# Mutating a nanobody against a Streptomyces NIPSNAP family protein

The target is a NIPSNAP family protein from Streptomyces, possibly a single domain of it. The site consists of helical segments, a short loop and part of a strand, and mixes charged and aromatic side chains.

Target sequence: MITCVVEYVIDPVKIEAFERFGSRWMELVDRHGGQHHGYFLPSEGASDRALALFSFPSLAAYEEYRTLFGSDPDFIDADRIRDESGCVLRYERTFMRPLLPESS

The binder is a 116-residue nanobody (VHH), with loops called CDRs set on a framework.

Starting sequence: EVQLVESGGGLVQAGGSLRLSCAASGSIDDDYDMGWYRQAPGKQRVVVASIFFSGRIKYSNSVKGRFTISRDNAKNTVYLQMNSLKPEDTAVYYCWLVDYFDRAYWGQGTQVTVSS

Predicted structure:
Amino acid sequence: MITCVVEYVIDPVKIEAFERFGSRWMELVDRHGGQHHGYFLPSEGASDRALALFSFPSLAAYEEYRTLFGSDPDFIDADRIRDESGCVLRYERTFMRPLLPESS
Amino acid sequence: EVQLVESGGGLVQAGGSLRLSCAASGSIDDDYDMGWYRQAPGKQRVVVASIFFSGRIKYSNSVKGRFTISRDNAKNTVYLQMNSLKPEDTAVYYCWLVDYFDRAYWGQGTQVTVSS
């Protein structure tokens, strides 16, 4: 299992658009073989930083999932939220090995 | 914005070879996926070959051993070398790119026709 950690720099005045974007992406990741762990939004401190975490069985599985971005209407619609609002100014992604609390 | 321009298509006899090129221009980060899809008449567009940001390459089973994808980073160009072509390879071939921000781009397509 591999976890993608996405660090966003967002436009704070467009937080509602970012929330709509994140909600759509969480659903799409879960539908297409991933497990989304949530978006983490500004509360105290910096107003322009957010995180998203999601996991796939392997980097190869994540790469296969990315092939949907240009052809699947739901991904295209989700991209339009981000692009038209300009809510994401930049982001960086890092692939990490998860060490999670024990589960049954 | 990224623009993709395919070239190298044409008519070829079965068993022949073609080399497709796709030049990417515009604002491109170093960390992107590129690939080739094809669409035969009356069929859905399907993946042919991909080169991912990790450097991993994947081919569809129907082209393994016959097609080779490669990238020239200096020219922002991806190539598809197609050998041992068959009539069932006849399709419009589309270049495809997903950038660092998960935005997808398509080329206009180039026709490949393989005669028996």

Numbering is sequential along each chain and follows no antibody scheme. Every structure and outcome here is a computer prediction, not a laboratory measurement. Each variant is built from the running best and compared with it.

## R103Y

R103Y, in CDR3, is predicted to hurt binding. The binder's Arg103 forms a salt bridge with target Asp83, while the tyrosine variant cannot be placed reliably on the target. Losing the positive charge is a plausible cause, and arginine stays.

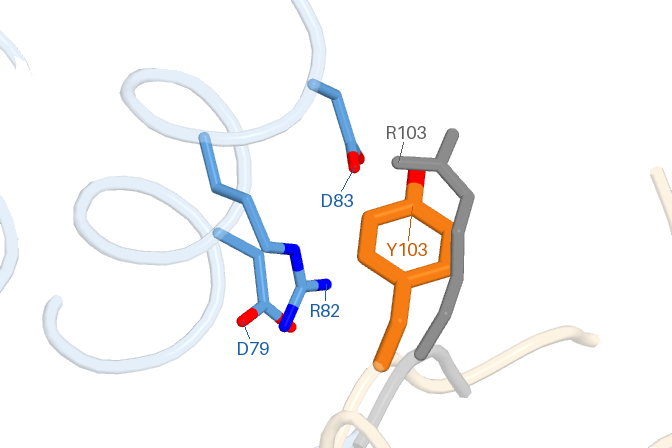
R103Y beside target Asp79, Arg82 and Asp83, with the old side chain gray, the new one orange and target residues blue. Only one of the repeated predictions is pictured each time, with dashes for its possible hydrogen bonds; only those that persist from model to model count as bonds in the text.

## D33R

With the CDR1 mutation D33R, predicted binding diminishes. The binder's Asp33 pairs with target Arg66, so the mutation would replace attraction with repulsion. That explanation remains an inference because the variant's position is uncertain. Asp33 is retained.

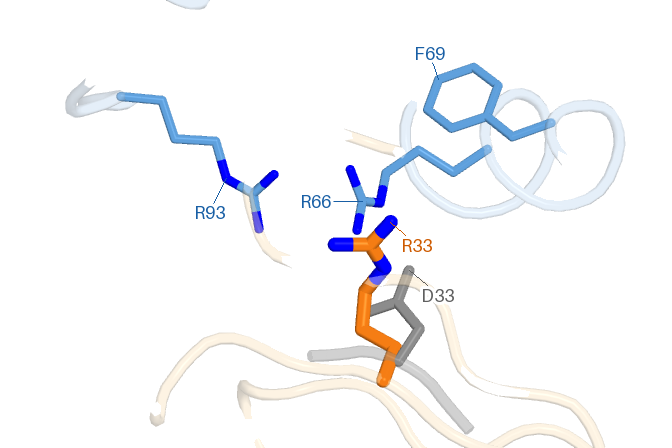
D33R laid onto the earlier design's pose, with target Arg66, Phe69 and Arg93.

## F53Y

The model suggests that F53Y, in CDR2, leaves affinity much higher than before. The binder's Phe53 rests against target Tyr62 and Phe95, yet Tyr53 makes no lasting contact.

Elsewhere, framework Tyr37 gains a hydrogen bond to the backbone of target Gly70 and settles against Gly70 and Ser71. CDR3 gives up some hydrogen bonds to target Tyr91 and Arg82. The benefit may come from a shift in how the nanobody sits, since the new side chain's contacts do not explain it. This variant becomes the running best.

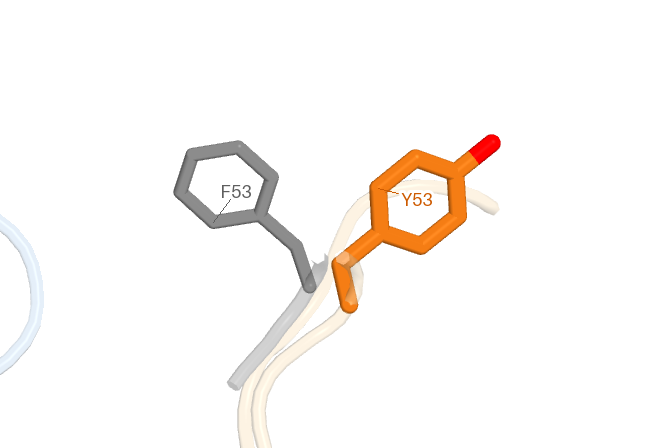
F53Y with the old binder laid onto the new pose and no target residue close enough to draw.

## Y32P

Against the target, the Y32P form is predicted to perform on a par with the running best. Neither tyrosine nor proline holds a contact from this CDR1 position, which may be why so drastic a swap is tolerated. It is not carried forward.

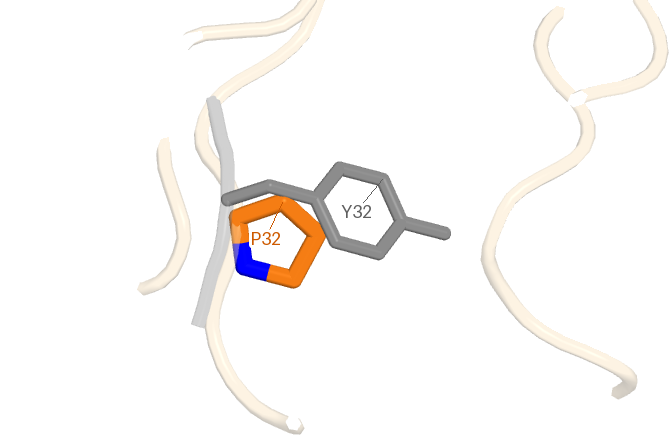
Y32P, with no target residue close enough to draw.

## R56Y

R56Y, in CDR2, hurts predicted binding badly. The binder's Arg56 forms salt bridges with target Glu63 and Glu64, hydrogen-bonds to the backbone of Ala60, and lies against Ala60 and Glu64. The tyrosine variant has no dependable placement. A neutral ring seems a poor substitute for a flexible, positive side chain on this acidic patch, and Arg56 stays.

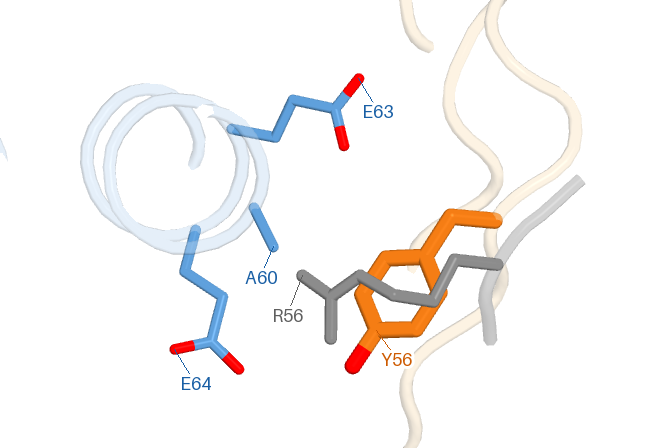
R56Y with target Ala60, Glu63 and Glu64.

## F101Y

For the CDR3 mutant F101Y, computed binding is preserved. Both rings lie against target Tyr91, and both residues hydrogen-bond to it through their own backbone. The added hydroxyl finds no new partner, so the running best keeps phenylalanine.

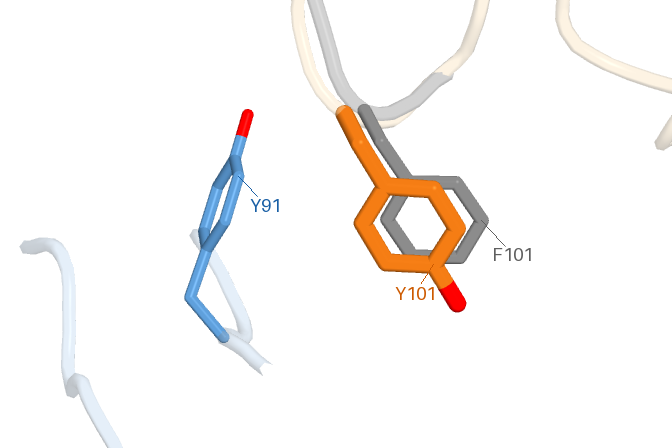
F101Y beside target Tyr91.

## F52N

The model suggests that F52N, in CDR2, leaves affinity much lower than before. The binder's Phe52 covers target Glu63, Glu64 and Thr67, whereas asparagine only grazes Glu63. Framework Tyr37 also loses its hydrogen bonds to target Thr67 and Gly70.

New contacts from binder Tyr53 to target Glu63, and from binder Trp96 to target Gly70, apparently fail to compensate. Even charged residues have carbon stems that a broad ring can rest on, which may be why phenylalanine suits this spot. It is retained.

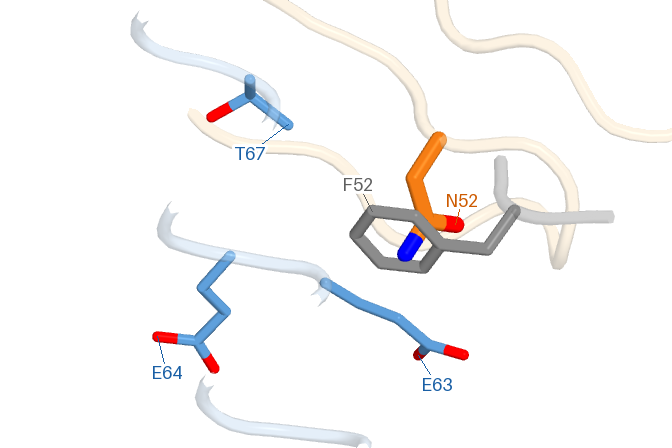
F52N with target Glu63, Glu64 and Thr67.

## D33Y

The D33Y form is predicted to perform far worse than the running best. Tyrosine cannot reproduce the salt bridge from CDR1 to target Arg66, and the complex is poorly defined. With neutral and positive replacements both faring worse, the acid itself probably matters, though both are also bulkier. Asp33 remains.

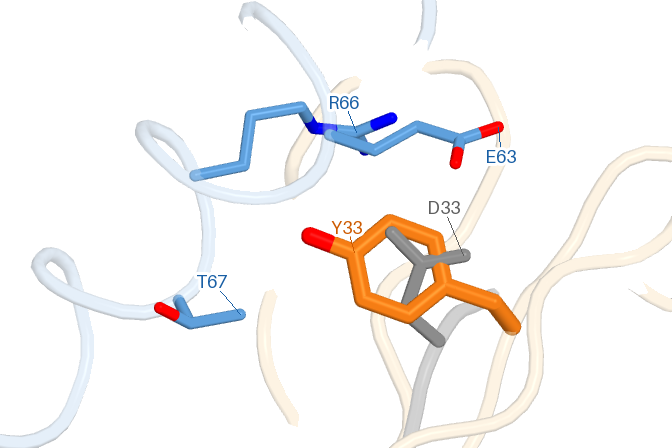
D33Y with target Glu63, Arg66 and Thr67.

## D102V

In the prediction, the CDR3 mutation D102V greatly weakens binding. The binder's Asp102 forms a salt bridge with target Arg66, hydrogen-bonds to Tyr62, touches Phe69 and bonds to Tyr91 through its own backbone. No reliable arrangement emerges with valine. Its branched, nonpolar side chain may sit badly among these polar groups, and it is set aside.

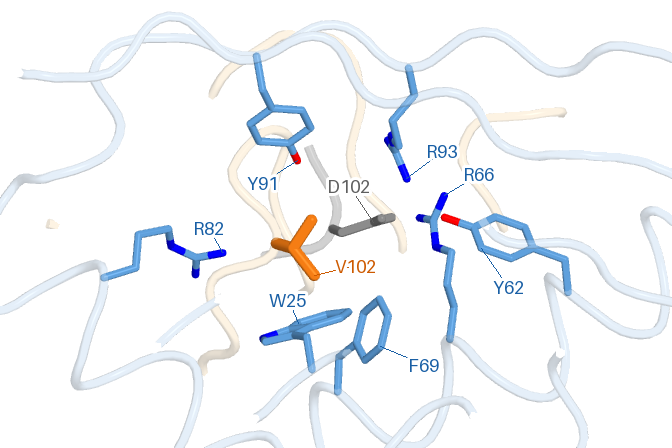
D102V among target residues including Tyr62, Arg66, Phe69 and Tyr91.

## K58H

Mutant K58H, in CDR2, shows sharply diminished binding in the model. The binder's Lys58 lies along target Glu64 and forms a salt bridge with it, while the histidine variant's placement is unresolved. Histidine is shorter and mostly uncharged at neutral pH, so it likely cannot maintain that pairing. Lysine stays.

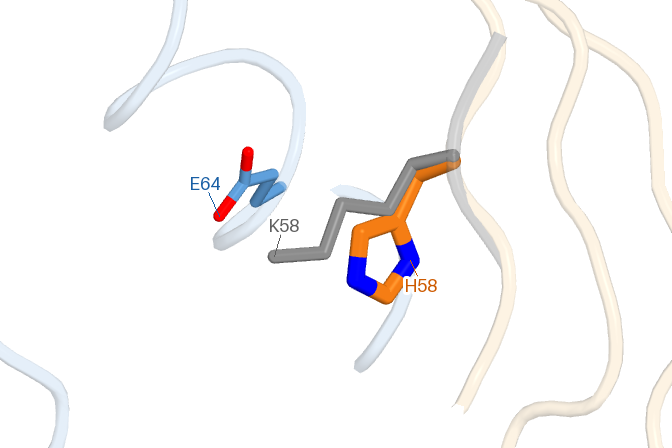
K58H laid onto the earlier design's pose, with target Glu64.

## F52A

The model suggests that F52A leaves affinity far below that of the running best. Alanine removes the CDR2 ring that covers target Glu63, Glu64 and Thr67, and the docking becomes uncertain. Small polar and small nonpolar residues both do poorly here, which points to a need for surface coverage. Phe52 is kept.

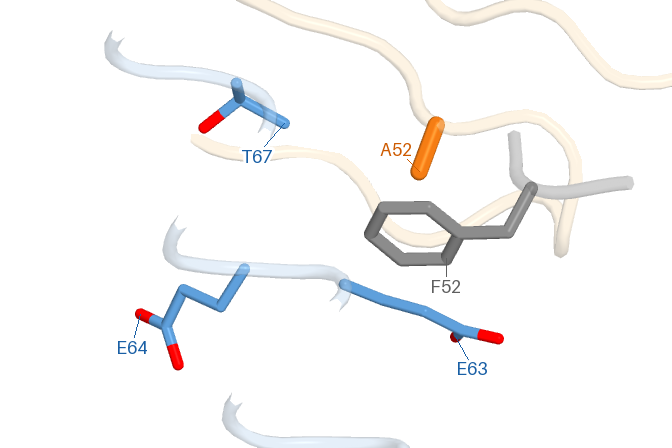
F52A with target Glu63, Glu64 and Thr67.

## R56F

Against the target, the R56F form is expected to perform much worse than the running best. Arginine's bonds to target Ala60, Glu63 and Glu64 give way to a glancing contact with Glu63, and the binder's nearby Phe52 loses touch with Glu64. As with tyrosine, aromatic bulk does not appear to replace positive charge. Arg56 remains.

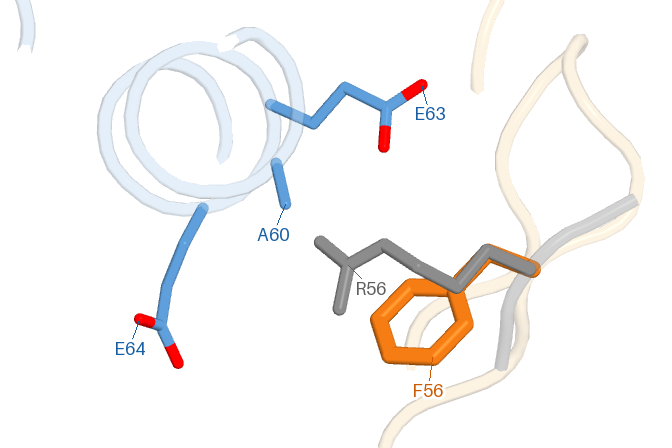
R56F with target Ala60, Glu63 and Glu64.

## D102S

D102S is predicted to help binding. In this CDR3 position, serine trades the salt bridge with target Arg66 for a hydrogen bond and stays against Phe69. The bond to target Tyr62 goes, and the residue's backbone switches its partner from Tyr91 to Arg82. The binder's Phe101 also loses its backbone bond to target Tyr91.

Taken with the valine result, this suggests that the position needs a small hydrogen-bonding side chain more than a negative charge. The contacts alone do not show why serine beats aspartate. This variant becomes the running best.

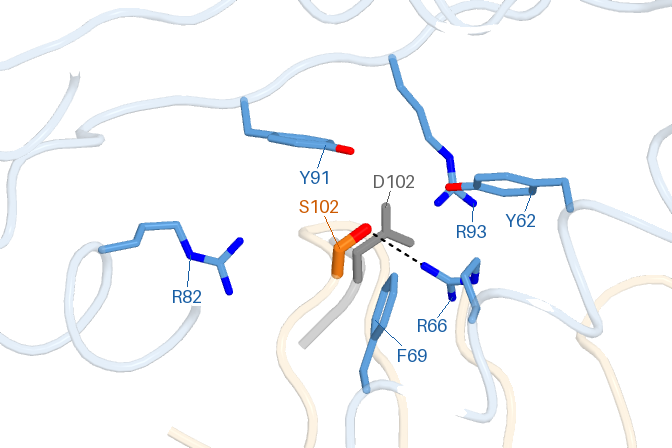
D102S among target residues including Tyr62, Arg66, Phe69, Arg82 and Tyr91.

## Y53N + R103K

For the double mutant Y53N + R103K, predicted binding is enhanced. In CDR2, Asn53 holds no target contact, just like the tyrosine it replaces. In CDR3, Arg103 pairs with target Asp83 but lies near the like-charged Arg82. Lys103 keeps the Asp83 salt bridge, adds one to Asp79 and no longer crowds Arg82.

Better charge matching is a plausible explanation, but neither mutation is tested alone, so neither can take the credit. Both enter the running best.

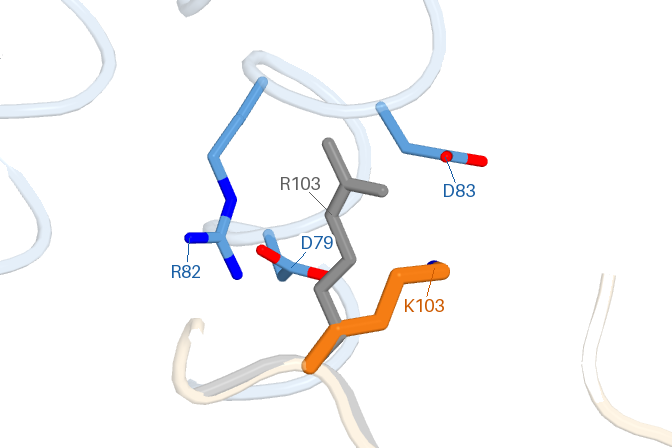
R103K with target Asp79, Arg82 and Asp83.

## Y100R

The model suggests that Y100R, in CDR3, leaves affinity much lower than before. The binder's Tyr100 lies across target Tyr91, Glu92 and Arg93 and hydrogen-bonds to the Arg93 backbone. Arginine loses that coverage and bonds to Arg93 only through its own backbone, although binder Phe101 regains its bond to target Tyr91. The strand seems to favor a flat ring, and a positive charge near target Arg93 may add a penalty. Tyrosine stays.

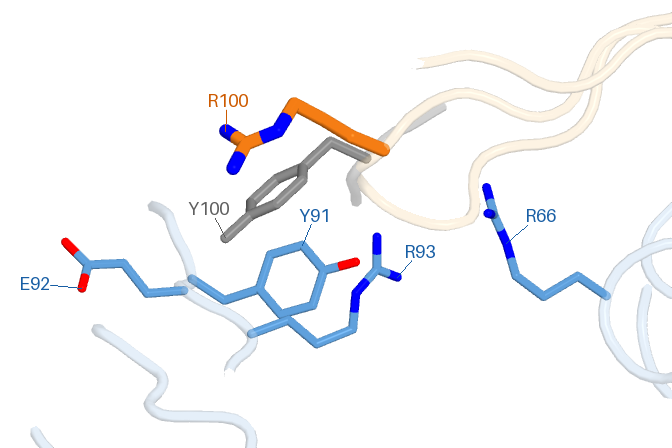
Y100R with target Arg66, Tyr91, Glu92 and Arg93.

## V98L

The V98L form, altered in CDR3, is predicted to perform far worse than the running best. Like valine, leucine touches target Arg66 and Phe69, but its backbone no longer hydrogen-bonds to Arg66. Framework Tyr37 loses its bonds to the backbone of target Gly70 and Ser71, while framework Trp106 gains one to Gly70. The longer side chain may nudge the nanobody out of a close fit. Val98 is retained.

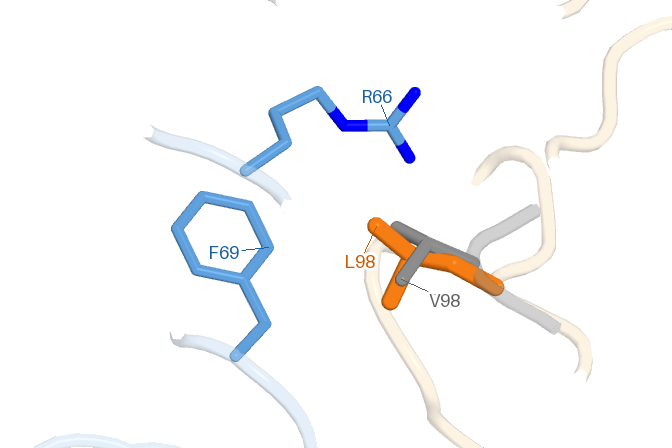
V98L with target Arg66 and Phe69.

## The resulting design

The overall best carries F53N (reached by way of tyrosine), D102S and R103K. It is predicted to bind far better than the starting nanobody, with a confidently modelled interface.

Final sequence: EVQLVESGGGLVQAGGSLRLSCAASGSIDDDYDMGWYRQAPGKQRVVVASIFNSGRIKYSNSVKGRFTISRDNAKNTVYLQMNSLKPEDTAVYYCWLVDYFSKAYWGQGTQVTVSS

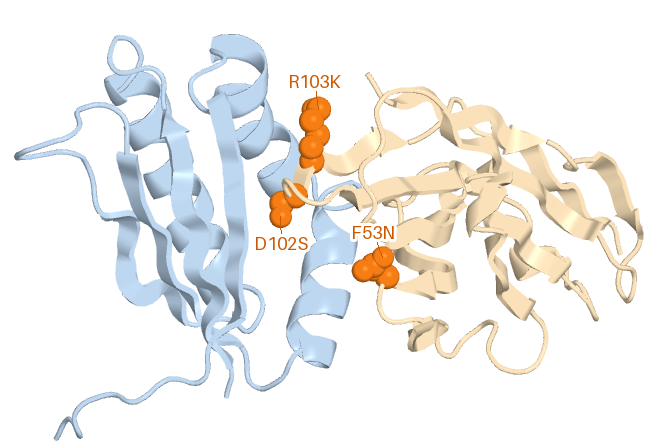
The whole final complex, with the target pale blue, the binder pale orange and the side chains that differ from the start as orange spheres.

## What this target wants from a binder

The predictions favor charges matched patch by patch. Binder Arg56 and Lys58 meet the acidic surface at target Glu63 and Glu64, and a positive residue at 103 meets Asp83, with lysine also reaching Asp79. Binder Asp33 answers target Arg66. Nearby, position 102 favors a small polar residue, with serine the best of those tried.

They also favor shapes that fit closely. Binder Phe52 covers the target helix around Glu63 and Thr67, Tyr100 covers the strand from Tyr91 to Arg93, and compact Val98 sits against Arg66 and Phe69. Framework Tyr37 is never mutated, but its hold on the target's Gly70 loop appears with a large predicted gain and disappears in some large losses.

There seems to be more freedom at binder positions 32 and 53, which make no lasting contact in the improved designs, and 101 accepts phenylalanine or tyrosine. The predictions argue against removing the charges at 33, 56, 58 and 103, shrinking Phe52, replacing Tyr100 with arginine, lengthening Val98, or putting a nonpolar branched residue at 102.